Target, a zinc finger CHC2-type domain-containing protein from Acidovorax carolinensis (possibly one domain of it): MAFDRNQLPHPEDYYRDCGLRLEGQGKWRKTCCSFCDYHTMRINVKTGAYVCTDCDASGESILDHHMELTGADEVQAAKGLGAWWHAPGASSARLEVRHGL

Starting binder, a nanobody (VHH): QVQLQESGGGLVQAGGSLRLSCAVSGIDENPNLMYWYRQAPGKQRELVAIIFLSGKANYADSAKGRFTISRDNTKNTVYLQMDNLKPEDTAVYYCNAILKRNSYWGQGTQVTVSS

Co-folded model of the target and the binder:
Amino acid sequence: MAFDRNQLPHPEDYYRDCGLRLEGQGKWRKTCCSFCDYHTMRINVKTGAYVCTDCDASGESILDHHMELTGADEVQAAKGLGAWWHAPGASSARLEVRHGL
Amino acid sequence: QVQLQESGGGLVQAGGSLRLSCAVSGIDENPNLMYWYRQAPGKQRELVAIIFLSGKANYADSAKGRFTISRDNTKNTVYLQMDNLKPEDTAVYYCNAILKRNSYWGQGTQVTVSS
């Protein structure tokens, strides 16, 4: 899979675009859970990580959140977030997924 | 019961325009996300455009510069303005609405672009 994670929106902007009201200060913010409506989701505005202590939804990035919310696979979720990068001949070219490995 | 009703498809000559609409009924709140997808014969369904509750939009490369997605949250309706249509745009176009983990689909509307 080849897409450019640098084209993902900033996590804070993404969550606000989804209609979430982010409360608090610092890197971890409190909001209504996207999935269960209890006010029990924490999101990290630097990494995009999320966790809900009520319904146990969690992920490490806005891409994970978008996949969970929409049911899309990683490619379709990345396209929806505007991070799709299409290299000519992708099946014959080597592309690295940059995850901070 | 949530229902999505697509309209505005049809036959158009290359270079022409169409405006698709998708009205969402049966819910009292706006969907978090609205999509247009399309599926041409013998191909997999592909994303065309997405619009967020805020009105922010993203487009597939094939749609950029020619298609515009918009939404009217007072009517729970999403639109796809398609300009400079090409034969390659021929497909069934599907509306998709996401509200919390629930995904709702319309029946699709045929768009046929003749050369």
């Amino acid at each position: 899979m080849a897409f450019d994670r640098n084209q993902l929106p900033h996590p804070e902007d993404y969550y606000r675009d989804c209609g979430l009201r982010l409360e608090g200060q610092g890197k971890w913010r409190k909001t209504c859970c996207s999935f269960c409506d209890y006010h029990t989701m924490r999101i990290n505005v630097k990494t995009g990580a999320y966790v809900c202590t009520d319904c146990d939804a969690s992920g490490e990035s806005i891409l994970d959140h978008h996949m969970e919310l929409t049911g899309a696979d990683e490619v379709q979720a990345a396209k929806g977030l505007g991070a799709w990068w299409h290299a000519p001949g992708a099946s014959s070219a080597r592309l690295e997924v940059r995850h901070g490995l | 019961q949530v229902q999505l009703q697509e309209s505005g498809g049809g036959l158009v000559q290359a270079g022409g325009s169409l405006r698709l609409s998708c009205a969402v009924s049966g819910i009292d709140e706006n969907p978090n996300l609205m999509y247009w997808y399309r599926q041409a014969p013998g191909k997999q369904r592909e994303l065309v455009a997405i619009i967020f509750l805020s009105g922010k939009a993203n487009y597939a490369d094939s749609a950029k510069g020619r298609f515009t997605i918009s939404r009217d949250n007072t009517k729970n309706t999403v639109y796809l303005q398609m300009d400079n249509l090409k034969p390659e745009d021929t497909a069934v176009y599907y509306c998709n609405a996401i509200l919390k983990r629930n995904s709702y689909w319309g029946q699709g509307t045929q768009v046929t672009v003749s050369s």

The site on the target includes helical residues Tyr14, Asp17, Cys18, His66, Glu68, Leu69, Thr70 and Lys79 to Leu81, with loop residues Gly19, Leu20, Ser34, Phe35, Asp37 and Gly82. Numbering runs sequentially along each chain and follows no antibody scheme. Every structure and outcome here comes from computation, not from an assay. Each candidate is compared with the parent sequence, the best design up to that point.

Can I make Arg101Lys, in CDR3, without losing predicted binding?

Prediction: Yes, binding should hold about steady. Lysine still lies against target Phe35 but loses arginine's salt bridge to Glu68, and binder Leu33 slips off target His66. That bridge seems dispensable, but with no gain the parent sequence stays.

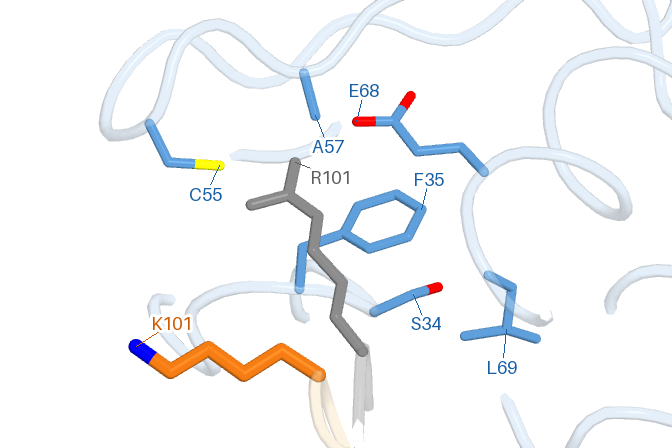
Arg101Lys near target Phe35 and Glu68, with the old side chain gray, the new one orange and target residues blue. These views use one predicted model apiece and draw its polar contacts as dashes; the text goes by what most predictions agree on, which may be fewer bonds.

A basic question: what does Tyr35Lys, in CDR1, do to predicted affinity?

Prediction: It reduces it sharply, and no reliable complex emerges. The tyrosine only grazes target His66 and Thr70, so its contacts do not explain the loss. The ring may support the nanobody's own binding surface.

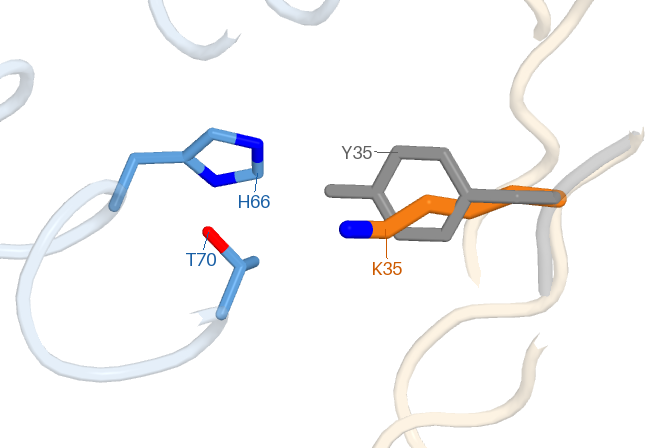
Tyr35Lys overlaid on the parent's pose, beside target His66 and Thr70.

Could you tell me whether Ser54Lys/Arg101Asn improves predicted affinity?

Prediction: No, affinity drops steeply, and the binder's placement becomes uncertain. In the parent, CDR2's Ser54 hydrogen-bonds to target Asp17, and Arg101 meets target Phe35 and Glu68. Disturbing both patches may be too much, though their shares cannot be separated.

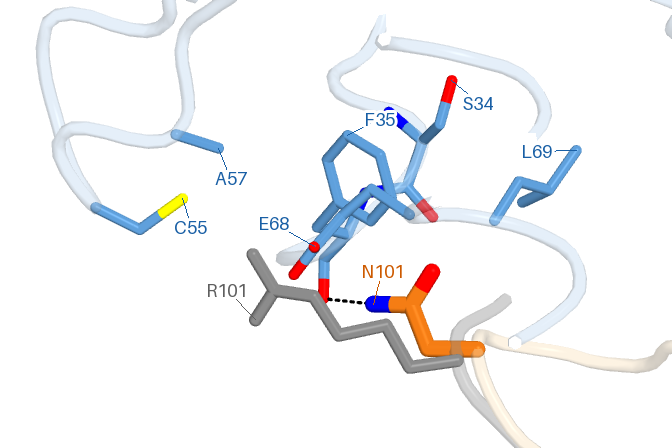
Arg101Asn near target Phe35 and Glu68.

Can you explain what Phe52Tyr/Lys56Ser, in CDR2, does to modelled binding?

Prediction: It impairs binding. Binder Phe52 nestles among target Tyr14, Asp17, Cys18, His66 and Leu81, and tyrosine keeps all but Leu81. Ser56 trades lysine's packing on target Asp17 for a hydrogen bond. A hydroxyl may suit the largely nonpolar pocket poorly, but either mutation could be responsible.

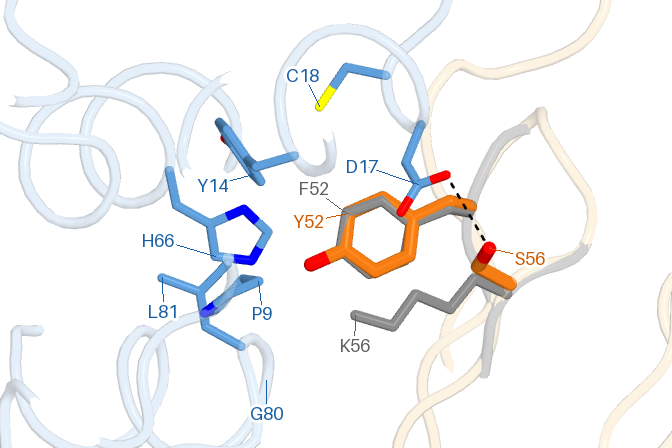
Phe52Tyr/Lys56Ser with target Tyr14, Asp17, Cys18, His66 and Leu81.

Does Phe52Leu favour or disfavour predicted binding?

Prediction: It strongly disfavours it, leaving no dependable pose. Leucine is hydrophobic too, so the pocket between target Tyr14, Cys18 and His66 probably needs the size and flat shape of the phenyl ring.

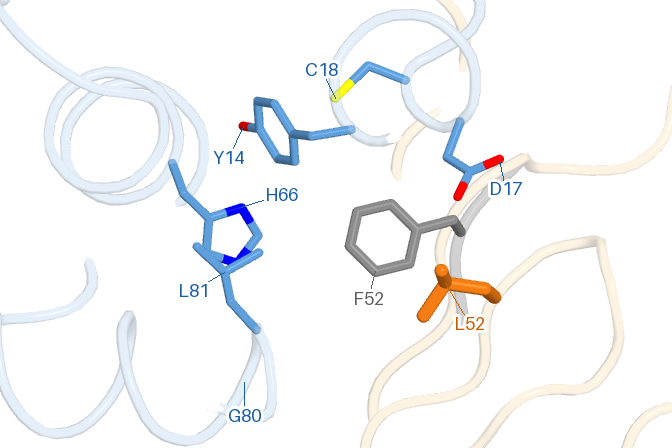
Phe52Leu among target Tyr14, Cys18, His66 and Leu81.

Can I order Asn32Met, in CDR1, and expect to keep binding?

Prediction: Yes, binding should improve greatly. Asparagine hydrogen-bonds to the backbone of target Cys18, whereas methionine packs against Cys18, Ser34 and Leu69. Covering this patch with a flexible, nonpolar chain appears to be worth more than the bond. This candidate becomes the parent sequence.

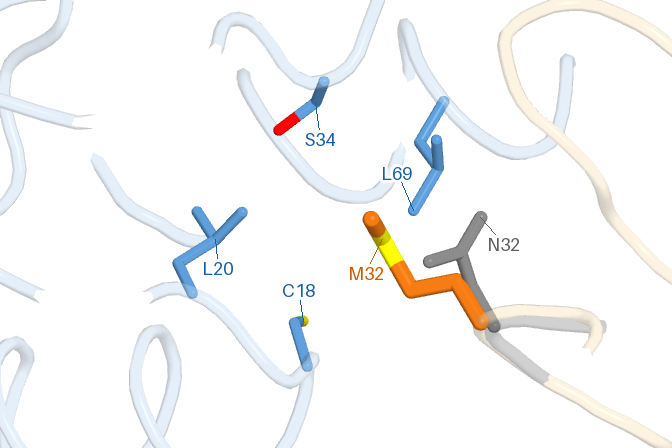
Asn32Met with target Cys18, Leu20, Ser34 and Leu69.

What does Met32Phe/Leu53Lys do to predicted affinity?

Prediction: It reduces it. Phe32 keeps target Ser34 and Leu69 but loses Cys18. In CDR2, Lys53 retains the backbone bond to target Asp17 and the contact with Cys18, yet gives up Gly19. Both positions seem to fit less closely, so either could contribute.

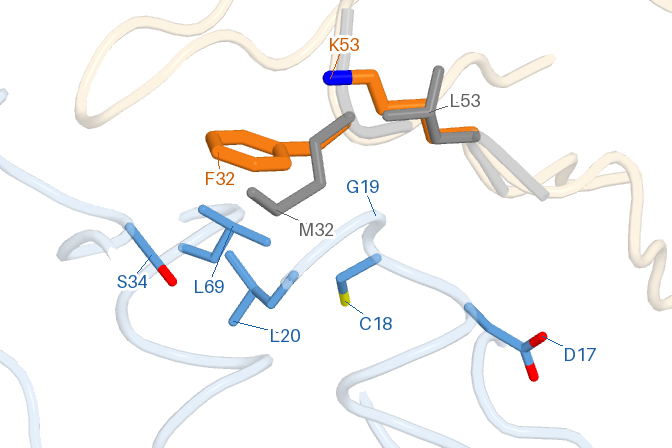
Met32Phe/Leu53Lys near target Cys18, Gly19, Ser34 and Leu69.

Would you say whether Leu33Phe/Arg101Leu improves modelled affinity?

Prediction: No, affinity is about steady. In CDR1, Phe33 adds target Tyr14, Cys18 and Thr70 to leucine's His66 and Leu69, and binder Tyr35 reaches Thr70. However, binder Met32 leaves target Ser34 and Leu69, while Leu101 keeps target Phe35 without the Glu68 salt bridge. Gains and losses may cancel, and neither mutation is kept.

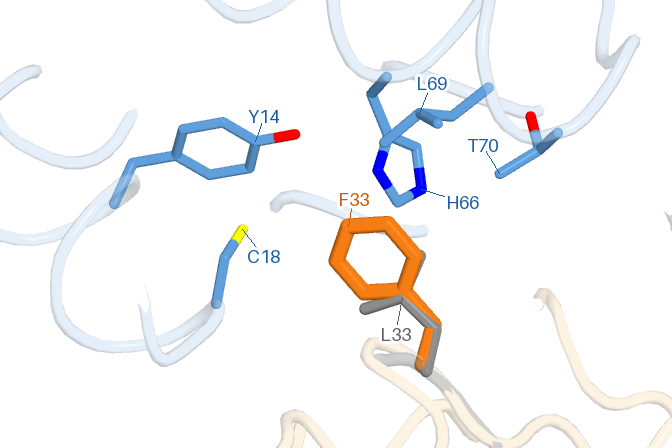
Leu33Phe among target Tyr14, Cys18, His66, Leu69 and Thr70.

How does Phe52Arg/Ser54Pro change predicted binding?

Prediction: It impairs binding severely, with no trustworthy pose. Arginine brings charge to the ring's pocket beside target Tyr14 and Cys18. Proline lacks both the hydroxyl and the backbone NH that serine can offer target Asp17. Either could unseat CDR2.

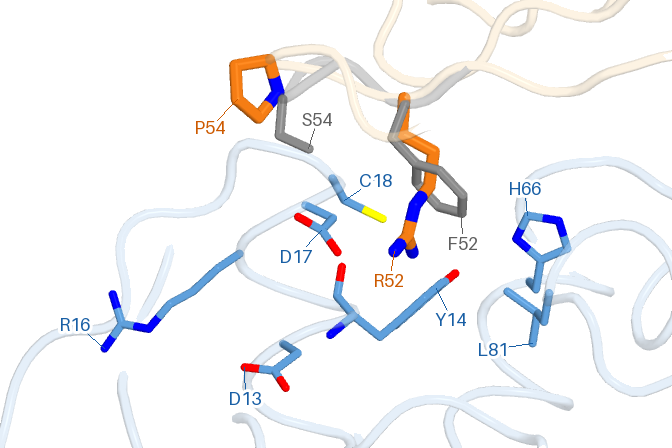
Phe52Arg/Ser54Pro overlaid on the parent's pose, near target Tyr14, Asp17 and Cys18.

Is predicted binding favoured or disfavoured by Ile50His/Ser54Lys, in CDR2?

Prediction: Disfavoured. His50 stays against target Gly80 and adds a hydrogen bond to its backbone. Lys54 keeps the backbone bond to target Asp17 and touches Gly19, but loses serine's other bond to Asp17. Binder Leu47, in the framework, also leaves target Lys79, and binder Leu53 leaves Gly19. The new contacts apparently fail to repay these losses.

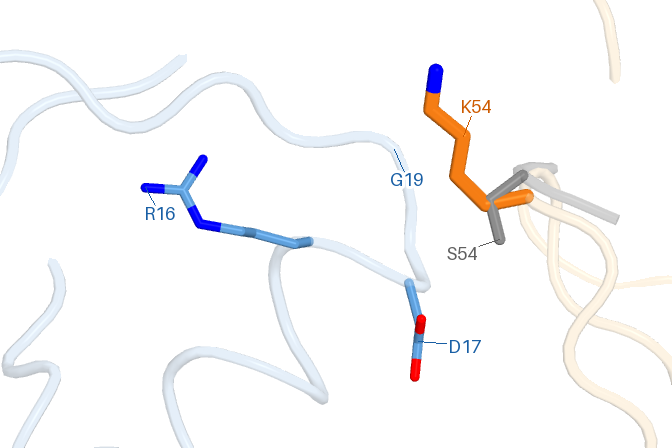
Ser54Lys beside target Arg16, Asp17 and Gly19.

Can I make Phe52Gly without losing predicted binding?

Prediction: No, binding likely drops a long way, and no convincing complex forms. Glycine leaves no side chain to meet target Tyr14, Asp17, Cys18 and His66, supporting the idea that the ring is an anchor.

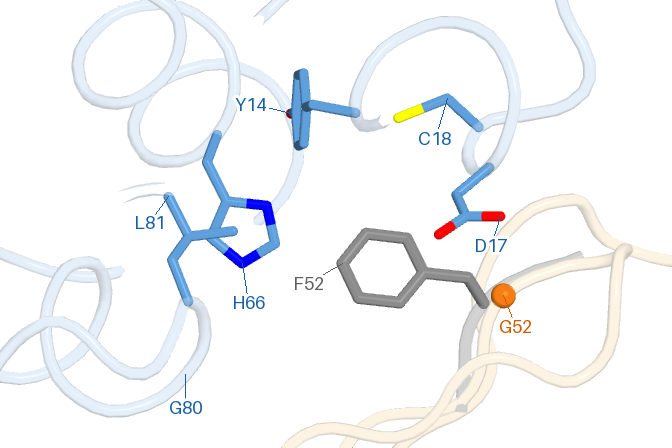
Phe52Gly with target Tyr14, Asp17, Cys18 and His66.

What happens to predicted affinity with Phe52Ile/Lys100Tyr?

Prediction: It falls heavily, and the pose is unresolved. Branched isoleucine probably fills the ring's pocket no better than leucine does. In CDR3, tyrosine also cannot form Lys100's salt bridge with target Asp37, so the loss may be shared.

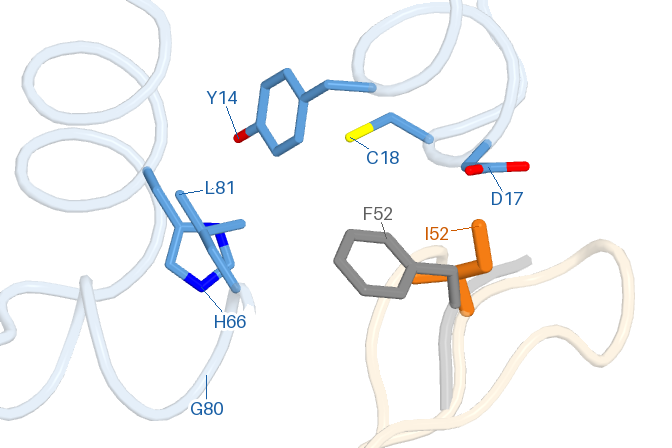
Phe52Ile overlaid on the parent's pose, among target Tyr14, Cys18 and His66.

Could you tell me whether Met32Tyr/Lys100Arg improves predicted affinity?

Prediction: No, affinity drops. Arg100 preserves the salt bridge to target Asp37 and packs against it, but Tyr32 keeps only target Ser34, losing Cys18 and Leu69. Binder Tyr35 gains target Thr70 as binder Leu53 loses Gly19. A rigid ring at 32 is the likelier cause, though it is not tested alone.

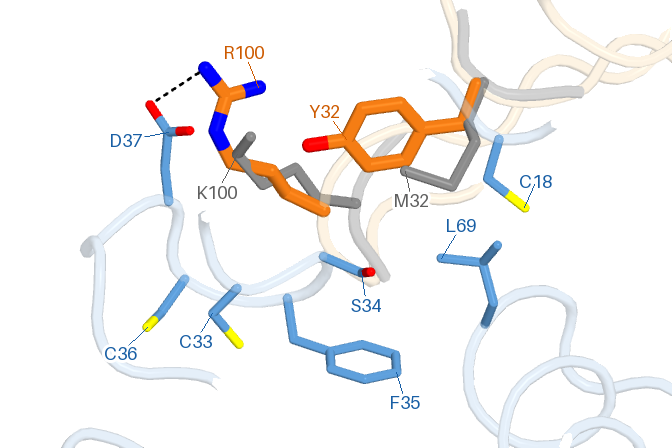
Met32Tyr/Lys100Arg near target Cys18, Ser34, Asp37 and Leu69.

Can you explain what Leu53Ser does to modelled binding?

Prediction: It impairs binding. The backbone bond to target Asp17 survives, but serine does not cover Cys18 and Gly19 as leucine does. Although binder Tyr35 picks up target Thr70, the result suggests that nonpolar bulk at 53 matters.

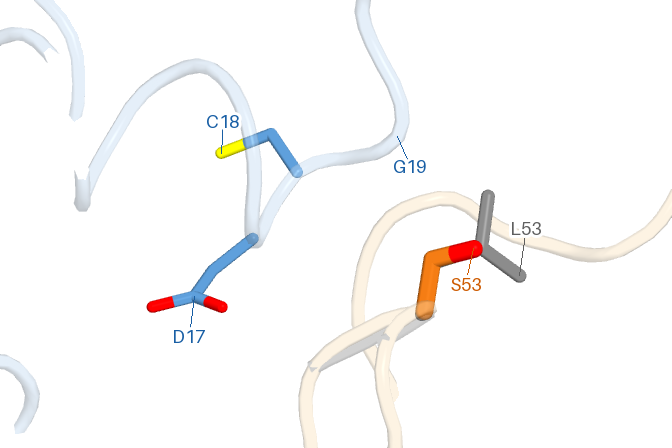
Leu53Ser beside target Asp17, Cys18 and Gly19.

Does Glu29Arg/Leu33Phe, in CDR1, favour or disfavour predicted binding?

Prediction: It favours it. Glu29 has no lasting target contact, whereas arginine forms a salt bridge with target Asp37. Phe33 again extends from target His66 and Leu69 to Tyr14, Cys18 and Thr70, now with no loss at binder Met32. Complementary charge and fuller packing may both help, and the pair enters the parent sequence.

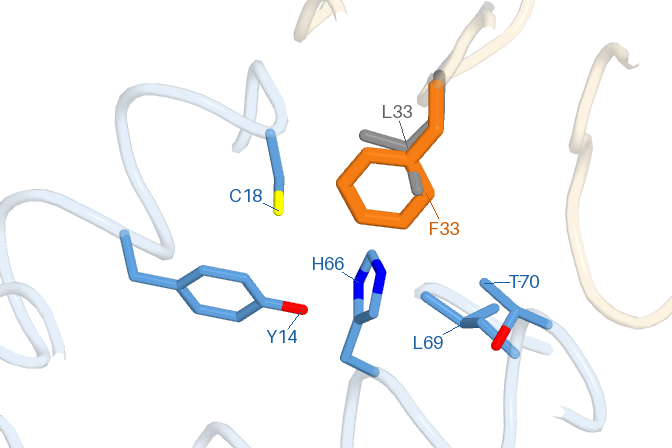
Leu33Phe with target Tyr14, Cys18, His66, Leu69 and Thr70.

Can I order Pro31Leu/Ile98Ser and expect to keep binding?

Prediction: Yes, binding should improve. Neither residue at CDR1 position 31 steadily contacts the target, and in CDR3, Ser98 keeps target Thr70 but loses Leu69. These contacts do not explain the gain. The loops may settle differently, since binder Met32 gains target Leu20, binder Tyr35 gains Gly80 and binder Arg101 packs against Glu68. Both mutations join the parent sequence.

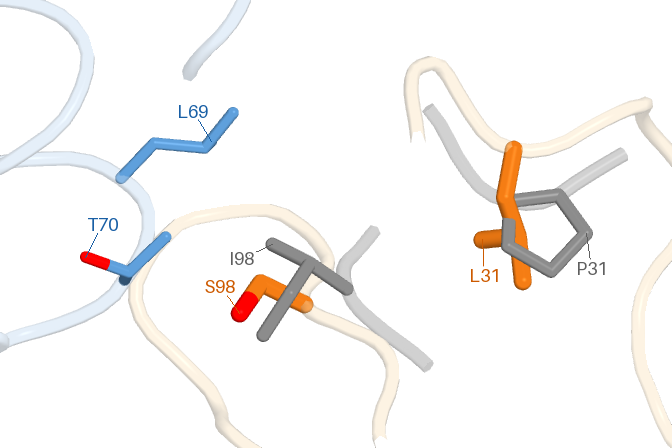
Pro31Leu/Ile98Ser, with target Leu69 and Thr70.

What does Phe52Arg/Ser98Arg do to predicted affinity?

Prediction: It reduces it drastically, and the binder finds no credible placement. Arginine displaces the ring from target Tyr14, Asp17, Cys18 and Leu81, while another may crowd target Thr70 where the small Ser98 sits. Losing the ring could be enough, judging by earlier candidates.

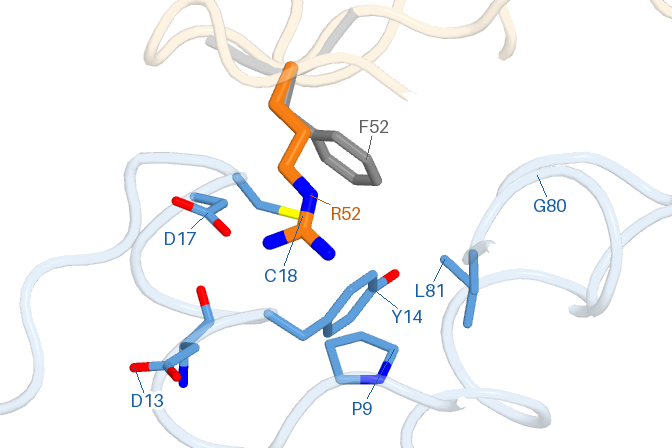
Phe52Arg overlaid on the parent's pose, near target Tyr14, Asp17, Cys18 and Leu81.

Would you say whether Tyr35Gln/Asn58His improves modelled affinity?

Prediction: No, affinity drops. Binder Tyr35 by now hydrogen-bonds to target His66 and rests on Gly80, while glutamine merely brushes His66. In CDR2, His58 keeps target Gly82 and gains Leu81 but loses asparagine's bond to the Gly80 backbone. Binder Phe52 also loses target Leu81. The missing hydrogen bonds plausibly contribute.

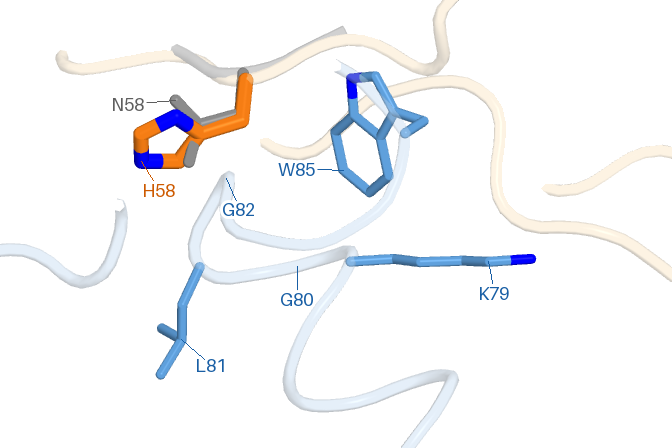
Asn58His beside target Gly80, Leu81 and Gly82.

How does Phe33Val/Ser98Ile change predicted binding?

Prediction: It impairs binding greatly. Val33 keeps target His66 but loses Leu69 and Thr70, both of which Ile98 touches. Binder Met32, Tyr35 and Phe52 gain target Leu69, Thr70 and His66 respectively, while binder Tyr35 loses target Gly80 and binder Lys100 loses target Phe35. Earlier parents carry Ile98, so the undersized valine is the stronger suspect, though it is not isolated.

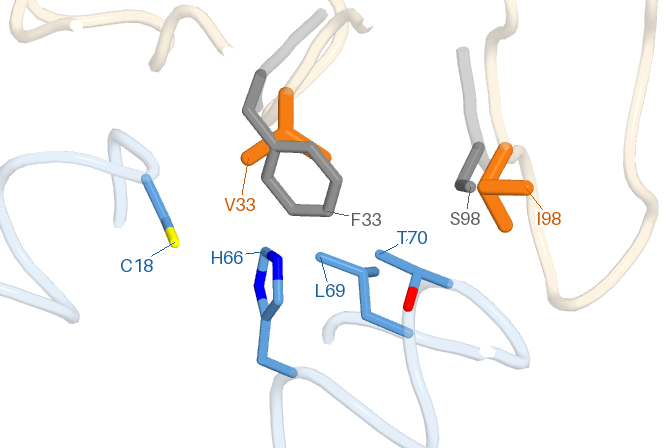
Phe33Val/Ser98Ile near target His66, Leu69 and Thr70.

The best design carries Glu29Arg/Pro31Leu/Asn32Met/Leu33Phe/Ile98Ser. It has a confidently modelled interface and is predicted to bind far better than the starting nanobody.

Final sequence: QVQLQESGGGLVQAGGSLRLSCAVSGIDRNLMFMYWYRQAPGKQRELVAIIFLSGKANYADSAKGRFTISRDNTKNTVYLQMDNLKPEDTAVYYCNASLKRNSYWGQGTQVTVSS

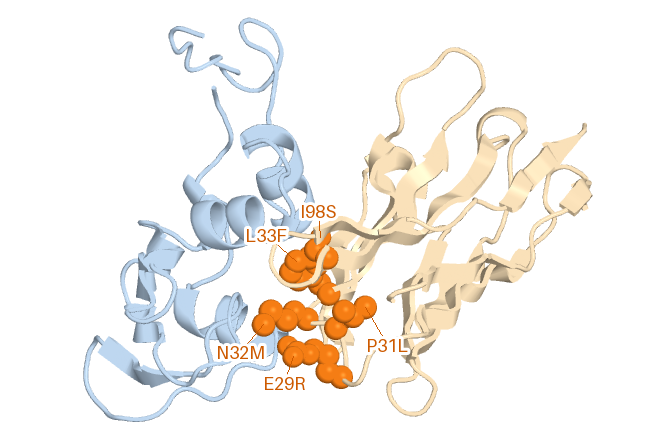
The whole final complex, with the target pale blue, the binder pale orange and side chains that differ from the start as orange spheres.

Against this target, the predictions favour a hydrophobic centre. Binder position 52 wants phenylalanine against target Tyr14, Cys18 and Leu81. Position 32 wants flexible, nonpolar methionine near target Cys18, Leu20 and Ser34. Position 33 suits a large hydrophobe over target His66, Leu69 and Thr70, and position 53 suits leucine on target Cys18.

Around that centre, the favoured designs keep hydrogen bonds from binder Ser54 to target Asp17, Tyr35 to target His66, and Asn58 to the target's Gly80 backbone. They place positive side chains at 29 and 100 toward target Asp37. Leu31 with a small Ser98 is favoured as a pair, while position 101 accepts lysine without its bridge to target Glu68.

Above all, the predictions argue against replacing Phe52, and also against lysine at 35 or serine at 53. Rings at 32, valine at 33 and lysine or proline at 54 look unpromising too, although each appears only alongside another mutation.